Design review of a minibinder against a Dickeya LprI-like protein

The target was the lysozyme inhibitor LprI-like N-terminal domain-containing protein from Dickeya.

Target sequence: MKVLVFFVLVLSFSSQANEIQSCYDKKVTAYIQSCMELLSHKEAEKYNIIYHDFIKNIHRDDLANYDDFIASIDEAKVFWEKYSVSECKAEGLLNIKDSPAYSIAYNECMVKAYKERVAFYKKYPF

Starting binder sequence: DFFERLFGYLQQGVAEAGDEEDREELVEFARDILEAFDEYAALNPGHREDPGYQRAYELAQEILEANQ

Structure prediction before any mutation:
């Protein structure tokens, strides 16, 4: 059979670890930094798309308290972003501020945070 | 801002590449840029209209063409 159906029941954890590890496999610190920045930017874009689709797929007839739900989930997004940025800044600051190592640690933290938040939205039944 | 910063990194790499090893690293970075930017545009086609995206994409292409 020419077409193999690869069952990716490898828990999604390996995919996340592989992308981050791929950045660390670079030989030069500046390349590790650039790789992690590019990855974090990609995950931020996915996160924003998933949030937009999540909101768009909620219809007024799905919820008795539609307006209050939308207001609460949007407020939660604002707080989550502030929380995540602050937490990941602290992770980065285990290294010298504004160094390549700061950027690498900050962006790795943000990659993980965005992926977790995307999973959070996907748990809703909409 | 992000795309403009990457364009600046490419310009600096071009200006500072002095030997073969530096040039090889610049080529790898340019390739990484093209791959990532294609993914960004797949996620949000509007990026293709961003001047910073356009400048960085074009410079990365020029770097690859000049070295292959």
């Amino acid at each position: 059979m020419k077409v193999l159906v690869f069952f990716v029941l490898v828990l999604s954890f390996s995919s996340q670890a592989n992308e981050i590890q791929s950045c660390y496999d670079k030989k030069v610190t500046a390349y590790i930094q650039s790789c992690m920045e590019l990855l974090s930017h990609k995950e931020a874009e996915k996160y924003n798309i998933i949030y937009h689709d999540f909101i768009k797929n909620i219809h007024r007839d799905d919820l008795a308290n539609y307006d209050d739900f939308i207001a609460s989930i949007d407020e939660a997004k604002v707080f989550w972003e502030k929380y995540s940025v602050s937490e990941c800044k602290a992770e980065g600051l285990l290294n010298i501020k504004d160094s390549p190592a700061y950027s690498i640690a900050y962006n790795e933290c943000m990659v993980k945070a965005y992926k977790e938040r995307v999973a959070f939205y996907k748990k809703y039944p909409f | 801002d992000f795309f403009e910063r990457l364009f600046g990194y490419l310009q600096q790499g071009v200006a500072e590449a002095g030997d073969e090893e530096d040039r090889e690293e610049l080529v790898e970075f340019a390739r990484d840029i093209l791959e990532a930017f294609d993914e960004y545009a797949a996620l949000n086609p509007g990026h293709r209209e961003d001047p910073g995206y356009q400048r960085a994409y074009e410079l990365a292409q020029e770097i690859l063409e000049a070295n292959q």

All structures and outcomes described here were predicted by computation, and none was tested in an experiment.

The starting design served as the first template, the best design so far on which each variant was built. Mutating F to H at position 2 and N to K at position 44 was predicted to make it bind far worse. The binder's F2 had rested against target E37, L38 and H41, while its loop residue N44 only grazed target E45. The variant could not be placed reliably on the target. Losing a hydrophobic ring beside L38 was a plausible cause, though the two mutations were not separated.

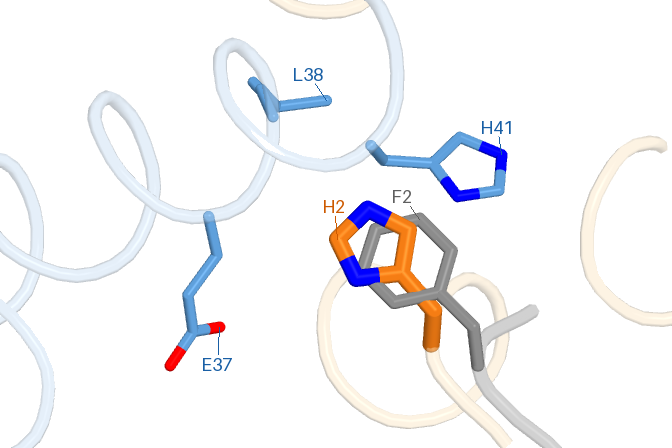
F to H at position 2 near target E37, L38 and H41, with the old side chain in gray, the new one in orange and target residues in blue. Only one of the repeated predictions is pictured each time, with dashes for its possible hydrogen bonds; the text counts only contacts that most of the models share.

Changing R to A at position 5 and A to E at position 36 was expected to reduce affinity sharply. The binder's R5 had hardly reached target E37, but its A36 sat against target L38. No dependable bound structure emerged. A larger, charged side chain may have fitted poorly against that leucine.

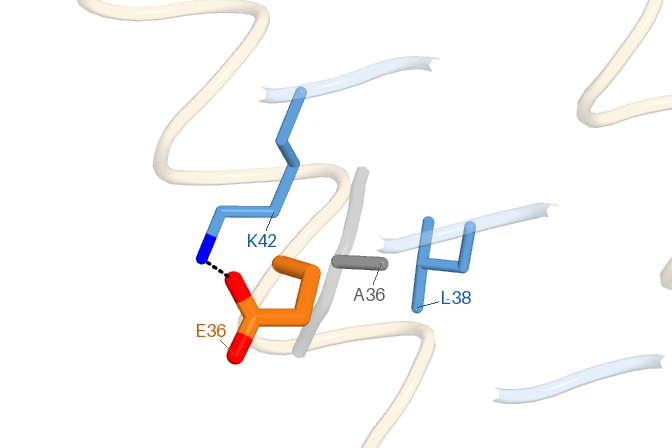
A to E at position 36, with target L38 and K42.

A variant with F to L at position 29 and L to A at position 43 scored far below the template. On the binder's second helix, F29 had contacted target Y31 and S34, and L43 had contacted target K46 and I49. Both replacements removed nonpolar surface, which may explain why no convincing complex was obtained.

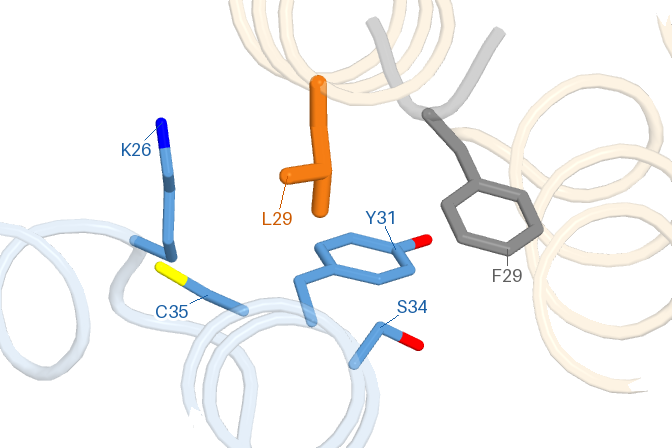
F to L at position 29, with target K26, Y31, S34 and C35.

Mutating F to H at position 29 and Y to L at position 40 was predicted to make the design bind far more tightly. H29 still lay against target Y31 and added a hydrogen bond to target S34. L40 kept the contacts with target H41 and K42 but gave up the tyrosine's packing and backbone hydrogen bond with target L38. On the binder's first helix, L6 gained packing with target S34, and Y9 with target Q33 and E37, while binder E28 lost its salt bridge to target K26. The smaller side chains may together have let the helices settle more favorably. This variant became the template.

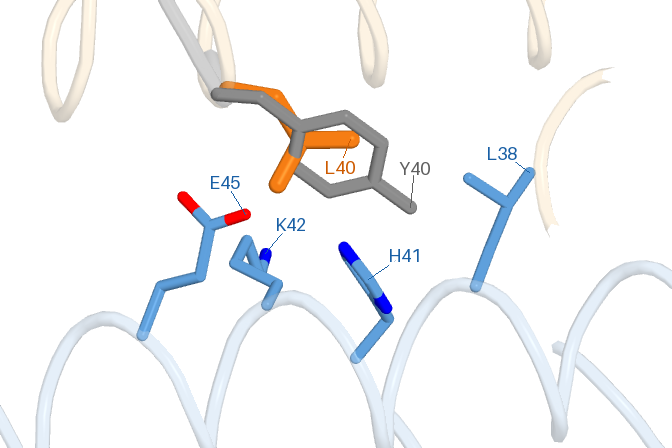
Y to L at position 40, with target L38, H41, K42 and E45.

On this new template, L to S at position 6 with Y to H at position 9 left predicted binding about the same. S6 lost most of the leucine's contact with target S34 and L38. H9 traded hydrogen bonds to target Q33 and E37 for bonds to S34 and the backbone of A30. The binder's H29 lost its own bond to target S34, so gains and losses may have balanced. Neither mutation was kept.

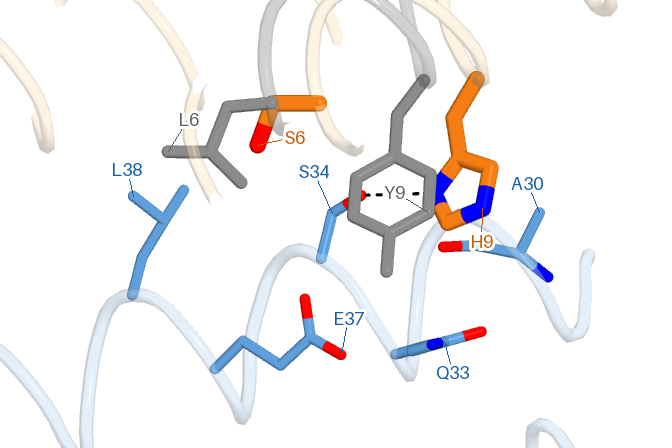
Y to H at position 9 and L to S at position 6, with target A30, Q33, S34, E37 and L38.

Combining L to V at position 6 with L to W at position 26 scored roughly level with the template, which was retained. V6 only brushed target L38, and W26 leaned on target Y31 as the leucine had. The binder's H29 gained a hydrogen bond to target K26. Leucine's packing at position 6 again appeared dispensable.

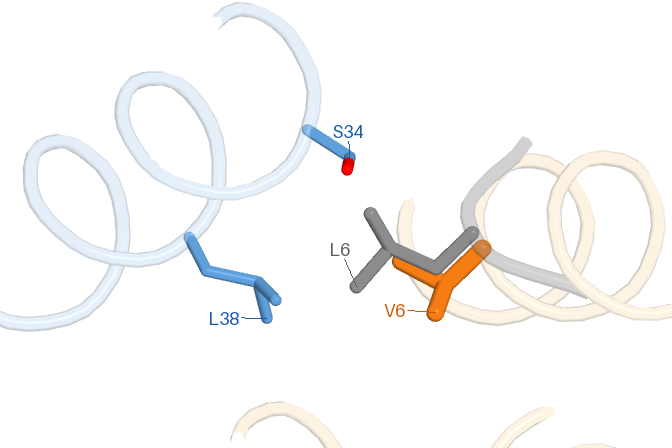
L to V at position 6, with target S34 and L38.

Changing H to F at position 29 and A to R at position 66 was predicted to destabilize the complex greatly. F29 touched target Y31 and S34 without a hydrogen bond, and binder Y9 lost its packing against target Q33 and E37. Position 66 had no lasting contact with the target in either form. This pointed to histidine as the better residue at position 29, although an effect of R66 on the binder's fold could not be excluded. The bond to S34 was unlikely to be the whole reason, since an earlier variant had lost it without penalty.

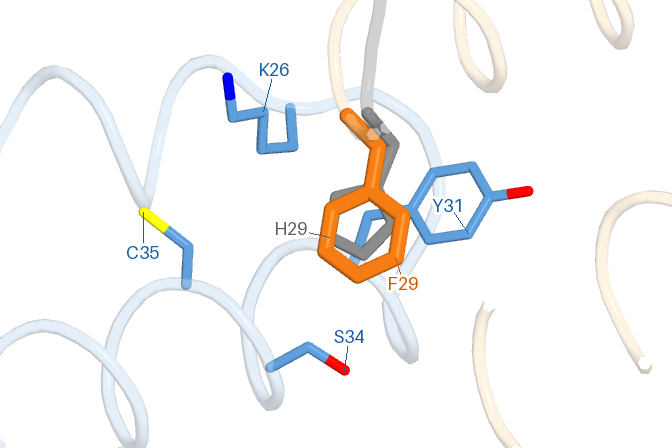
H to F at position 29, with target K26, Y31, S34 and C35.

With R to Y at position 5 and L to V at position 26, the design was predicted to bind much more weakly. Y5 replaced a salt bridge to target E37 with a hydrogen bond and packing, and the shorter V26 scarcely reached target Y31. Either the lost charge pairing or the lost hydrophobic contact could have been responsible. A restored salt bridge between binder E28 and target K26 did not compensate.

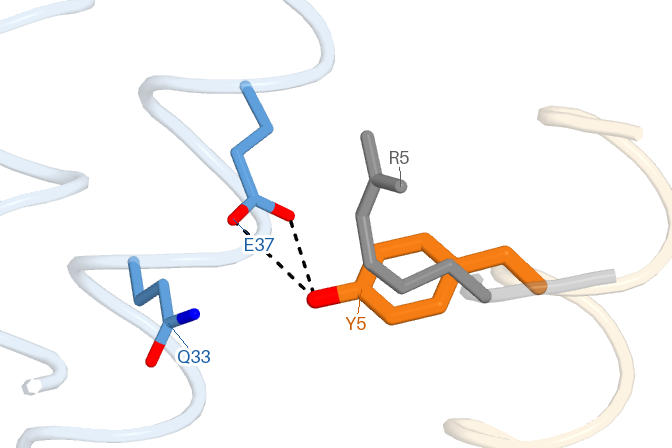
R to Y at position 5, with target Q33 and E37.

Mutating R to Q at position 5 and E to N at position 39 was expected to reduce affinity substantially. R5 had formed a salt bridge with target E37, and E39 another with target K42. Neither neutral amide stayed in contact with the target, and binder Y9 also lost contacts. The result suggested that long side chains of complementary charge mattered at one or both positions.

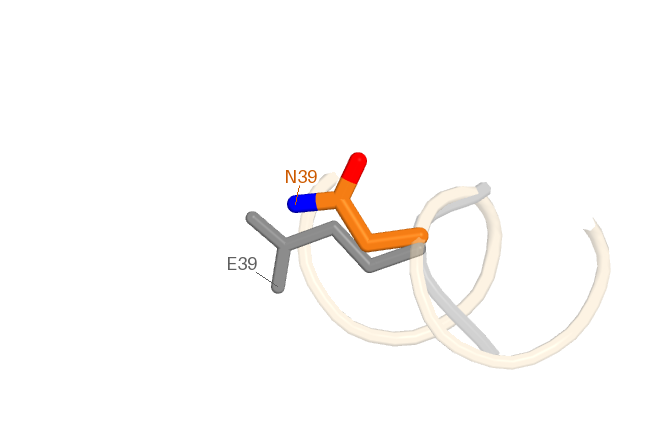
E to N at position 39, with the old binder laid onto the new pose and no target residue near enough to be drawn.

The pairing of F to I at position 2 and F to R at position 3 scored below the template. I2 kept contact with target E37 and H41 but not L38, and R3 lost the phenylalanine's faint contact with H41. The binder's F37 also came away from target L38. Poorer coverage of that leucine was a reasonable explanation, though a new charge at position 3 might also have disturbed the binder's own packing.

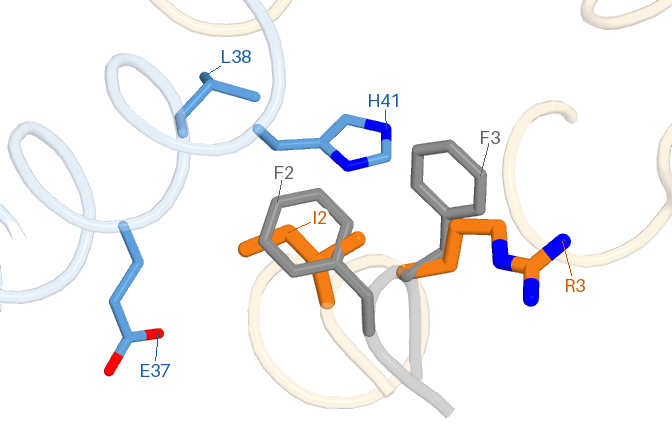
F to I at position 2 and F to R at position 3, with target E37, L38 and H41.

A variant carrying L to F at position 26 and D to L at position 32 was predicted to bind far worse. Despite its size, F26 made only glancing contact with target Y31. L32 could not reproduce the aspartate's salt bridge to target K26, and binder Y9 lost contacts with target Q33 and E37. Leaving the lysine without its acidic partner may have added to the cost of looser packing at Y31.

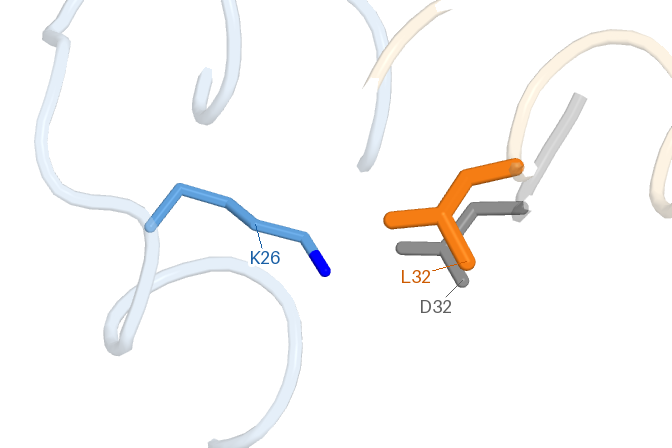
D to L at position 32, with target K26.

Changing L to V at position 26 and N to A at position 44 was predicted to destabilize the complex markedly. V26 again fell nearly out of reach of target Y31, whereas position 44 only skimmed target E45 before and after. Packing was also lost between binder Y9 and target E37, and between binder H47 and target E45. Every position 26 variant that loosened the Y31 contact had fared badly, while the tryptophan variant kept it and held level. This implicated the contact, although each carried a second mutation.

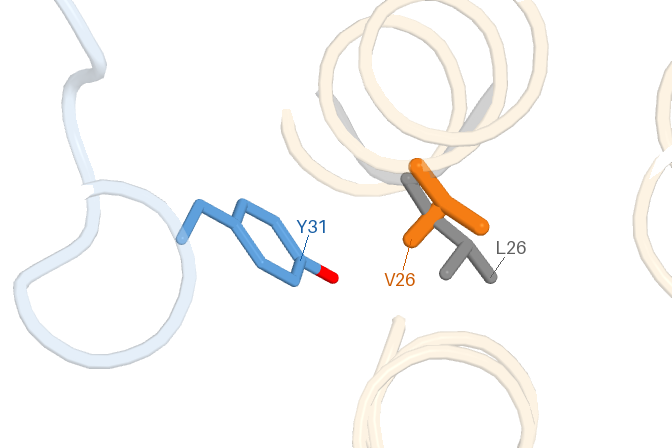
L to V at position 26, with target Y31.

Mutating Y to T at position 9 and E to W at position 25 was expected to leave affinity essentially unchanged. T9 gave up target Q33, S34 and E37 and met Y31 instead. W25 lost a hydrogen bond to the backbone of target K27 but spread across target K26, K27, V28 and Y31. Broader packing on this loop may have offset the losses at position 9. The template stayed as it was.

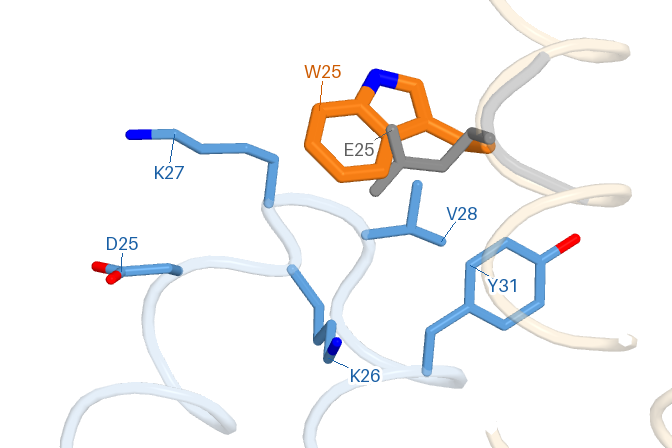
E to W at position 25, with target D25, K26, K27, V28 and Y31.

The combination of L to Y at position 40 and L to D at position 43 scored far below the template. The leucines had covered target H41, K42, K46 and I49, and without them no reliable binding arrangement was found. Aspartate would suit the nonpolar I49 poorly, even with a lysine nearby, but the return of the bulky tyrosine could also have contributed.

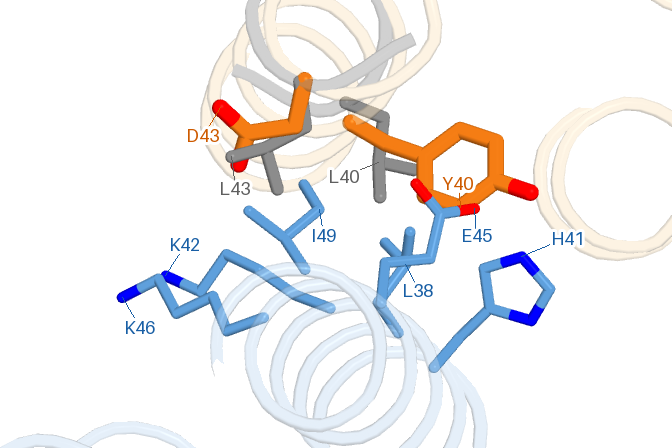
L to Y at position 40 and L to D at position 43, laid onto the template's pose, with target L38, H41, K42, E45, K46 and I49.

With F to I at position 37 and E to Q at position 39, the design was predicted to bind more weakly. I37 retained little of the phenylalanine's contact with target L38. Q39 still lay along target K42 but formed a hydrogen bond in place of the salt bridge. This fitted the earlier signs that covering L38 and pairing with the charge of K42 were useful, without showing which mattered more.

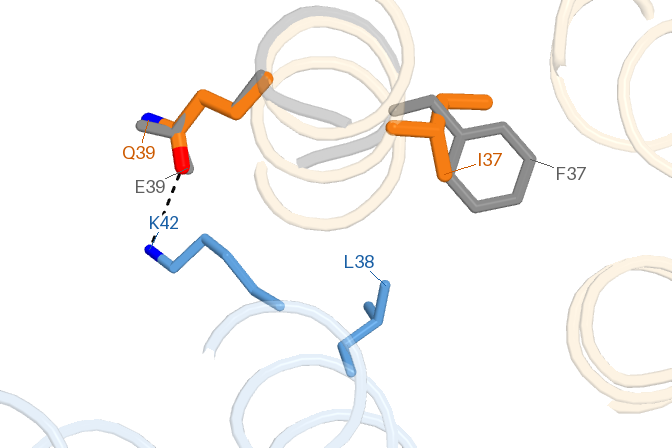
E to Q at position 39 and F to I at position 37, with target L38 and K42.

Changing E to D at position 25 and I to V at position 33 made little difference to predicted binding, and neither mutation was carried forward. The binder's D25 still touched target K27 but lost the backbone hydrogen bond and the contact with target Y31. Binder position 33 had only marginal contact with target L38 either way. Both sites seemed to tolerate modest shortening.

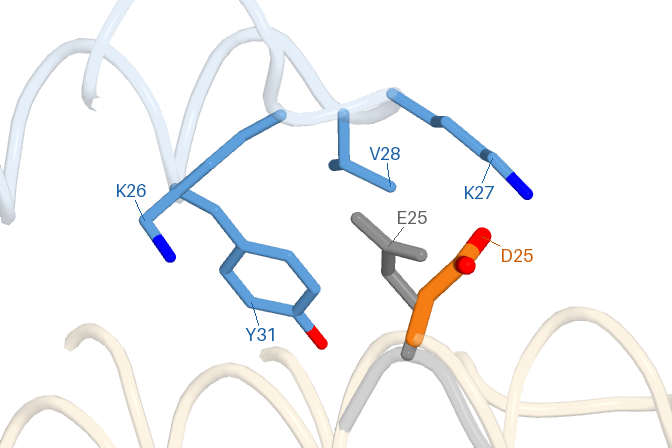
E to D at position 25, with target K26, K27, V28 and Y31.

Mutating L to Q at position 6 and Y to F at position 9 was expected to enhance affinity. Q6 stayed against target L38 and added hydrogen bonds to target S34 and E37. F9 lost the tyrosine's hydrogen bonds but kept its packing with target Q33, S34 and E37 and extended it to A30. The binder's H29 also gained packing against target S34. Glutamine may have taken over the polar interactions while the ring supplied surface contact, but neither mutation was tried alone. The variant became the template.

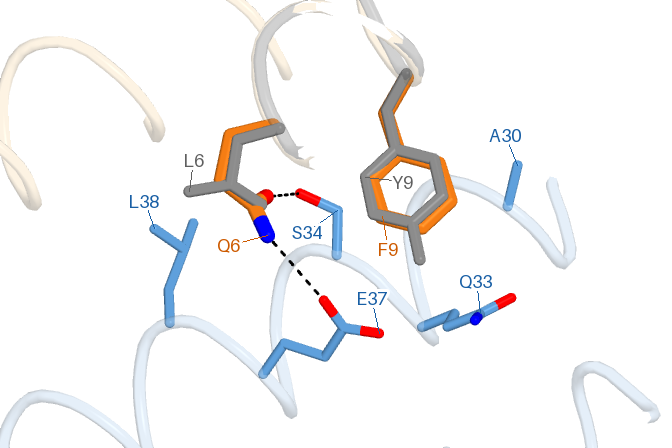
Y to F at position 9 and L to Q at position 6, with target A30, Q33, S34, E37 and L38.

From that template, F to Y at position 2 with H to D at position 47 was predicted to bind worse. Y2 preserved the ring's contacts and added hydrogen bonds to the backbone of target E37 and L38. D47, however, lost the histidine's hydrogen bond and packing with target E45, and binder I33 slipped off target L38. Repulsion between D47 and E45 was a plausible cause, although a cost of burying the tyrosine hydroxyl could not be ruled out. Neither mutation was kept.

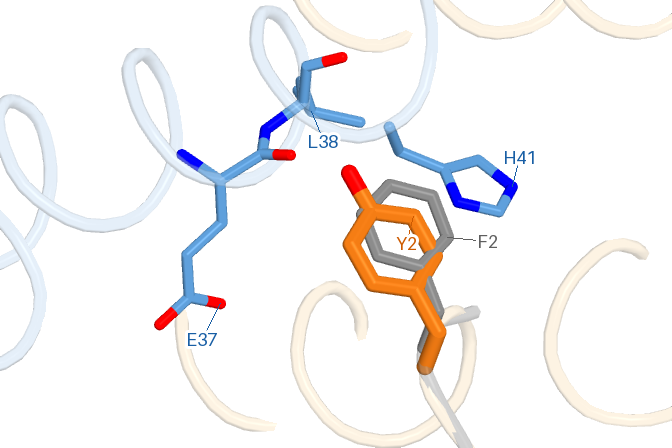
F to Y at position 2, with target E37, L38 and H41.

The best design overall carried L to Q at position 6, Y to F at position 9, F to H at position 29 and Y to L at position 40. It was predicted to bind far better than the starting design, and its interface was modelled with confidence.

Final binder sequence: DFFERQFGFLQQGVAEAGDEEDREELVEHARDILEAFDELAALNPGHREDPGYQRAYELAQEILEANQ

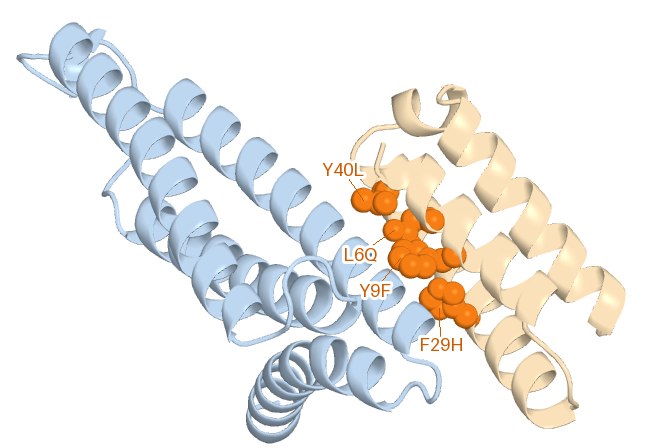
The whole final complex, with the target in pale blue, the binder in pale orange and side chains that differ from the start as orange spheres.

Taken together, the predictions favored a binder that surrounded target L38 with nonpolar side chains, here F2, I33, A36 and F37. Further packing came from binder L26 against target Y31, L40 against target H41 and K42, and L43 against target K46 and I49. Near target S34, they favored residues able both to pack and to form hydrogen bonds, namely histidine at position 29 and glutamine at position 6, the latter paired with phenylalanine at position 9. The target's charged residues each had a suitable binder partner: R5 for E37, D32 for K26, E39 for K42 and the hydrogen-bonding H47 for E45. Binder positions 6, 9 and 25 accepted the widest range of side chains.

Because mutations came in pairs, the preference at any one position remained an inference. With that limit, the predictions disfavored removing the binder's charges at positions 5, 32 and 39, loosening the contact at position 26, replacing the phenylalanines at positions 2 and 37, and shrinking the leucine at position 43. They also weighed against acidic side chains at positions 36, 43 and 47, and against restoring the larger aromatic rings at positions 29 and 40.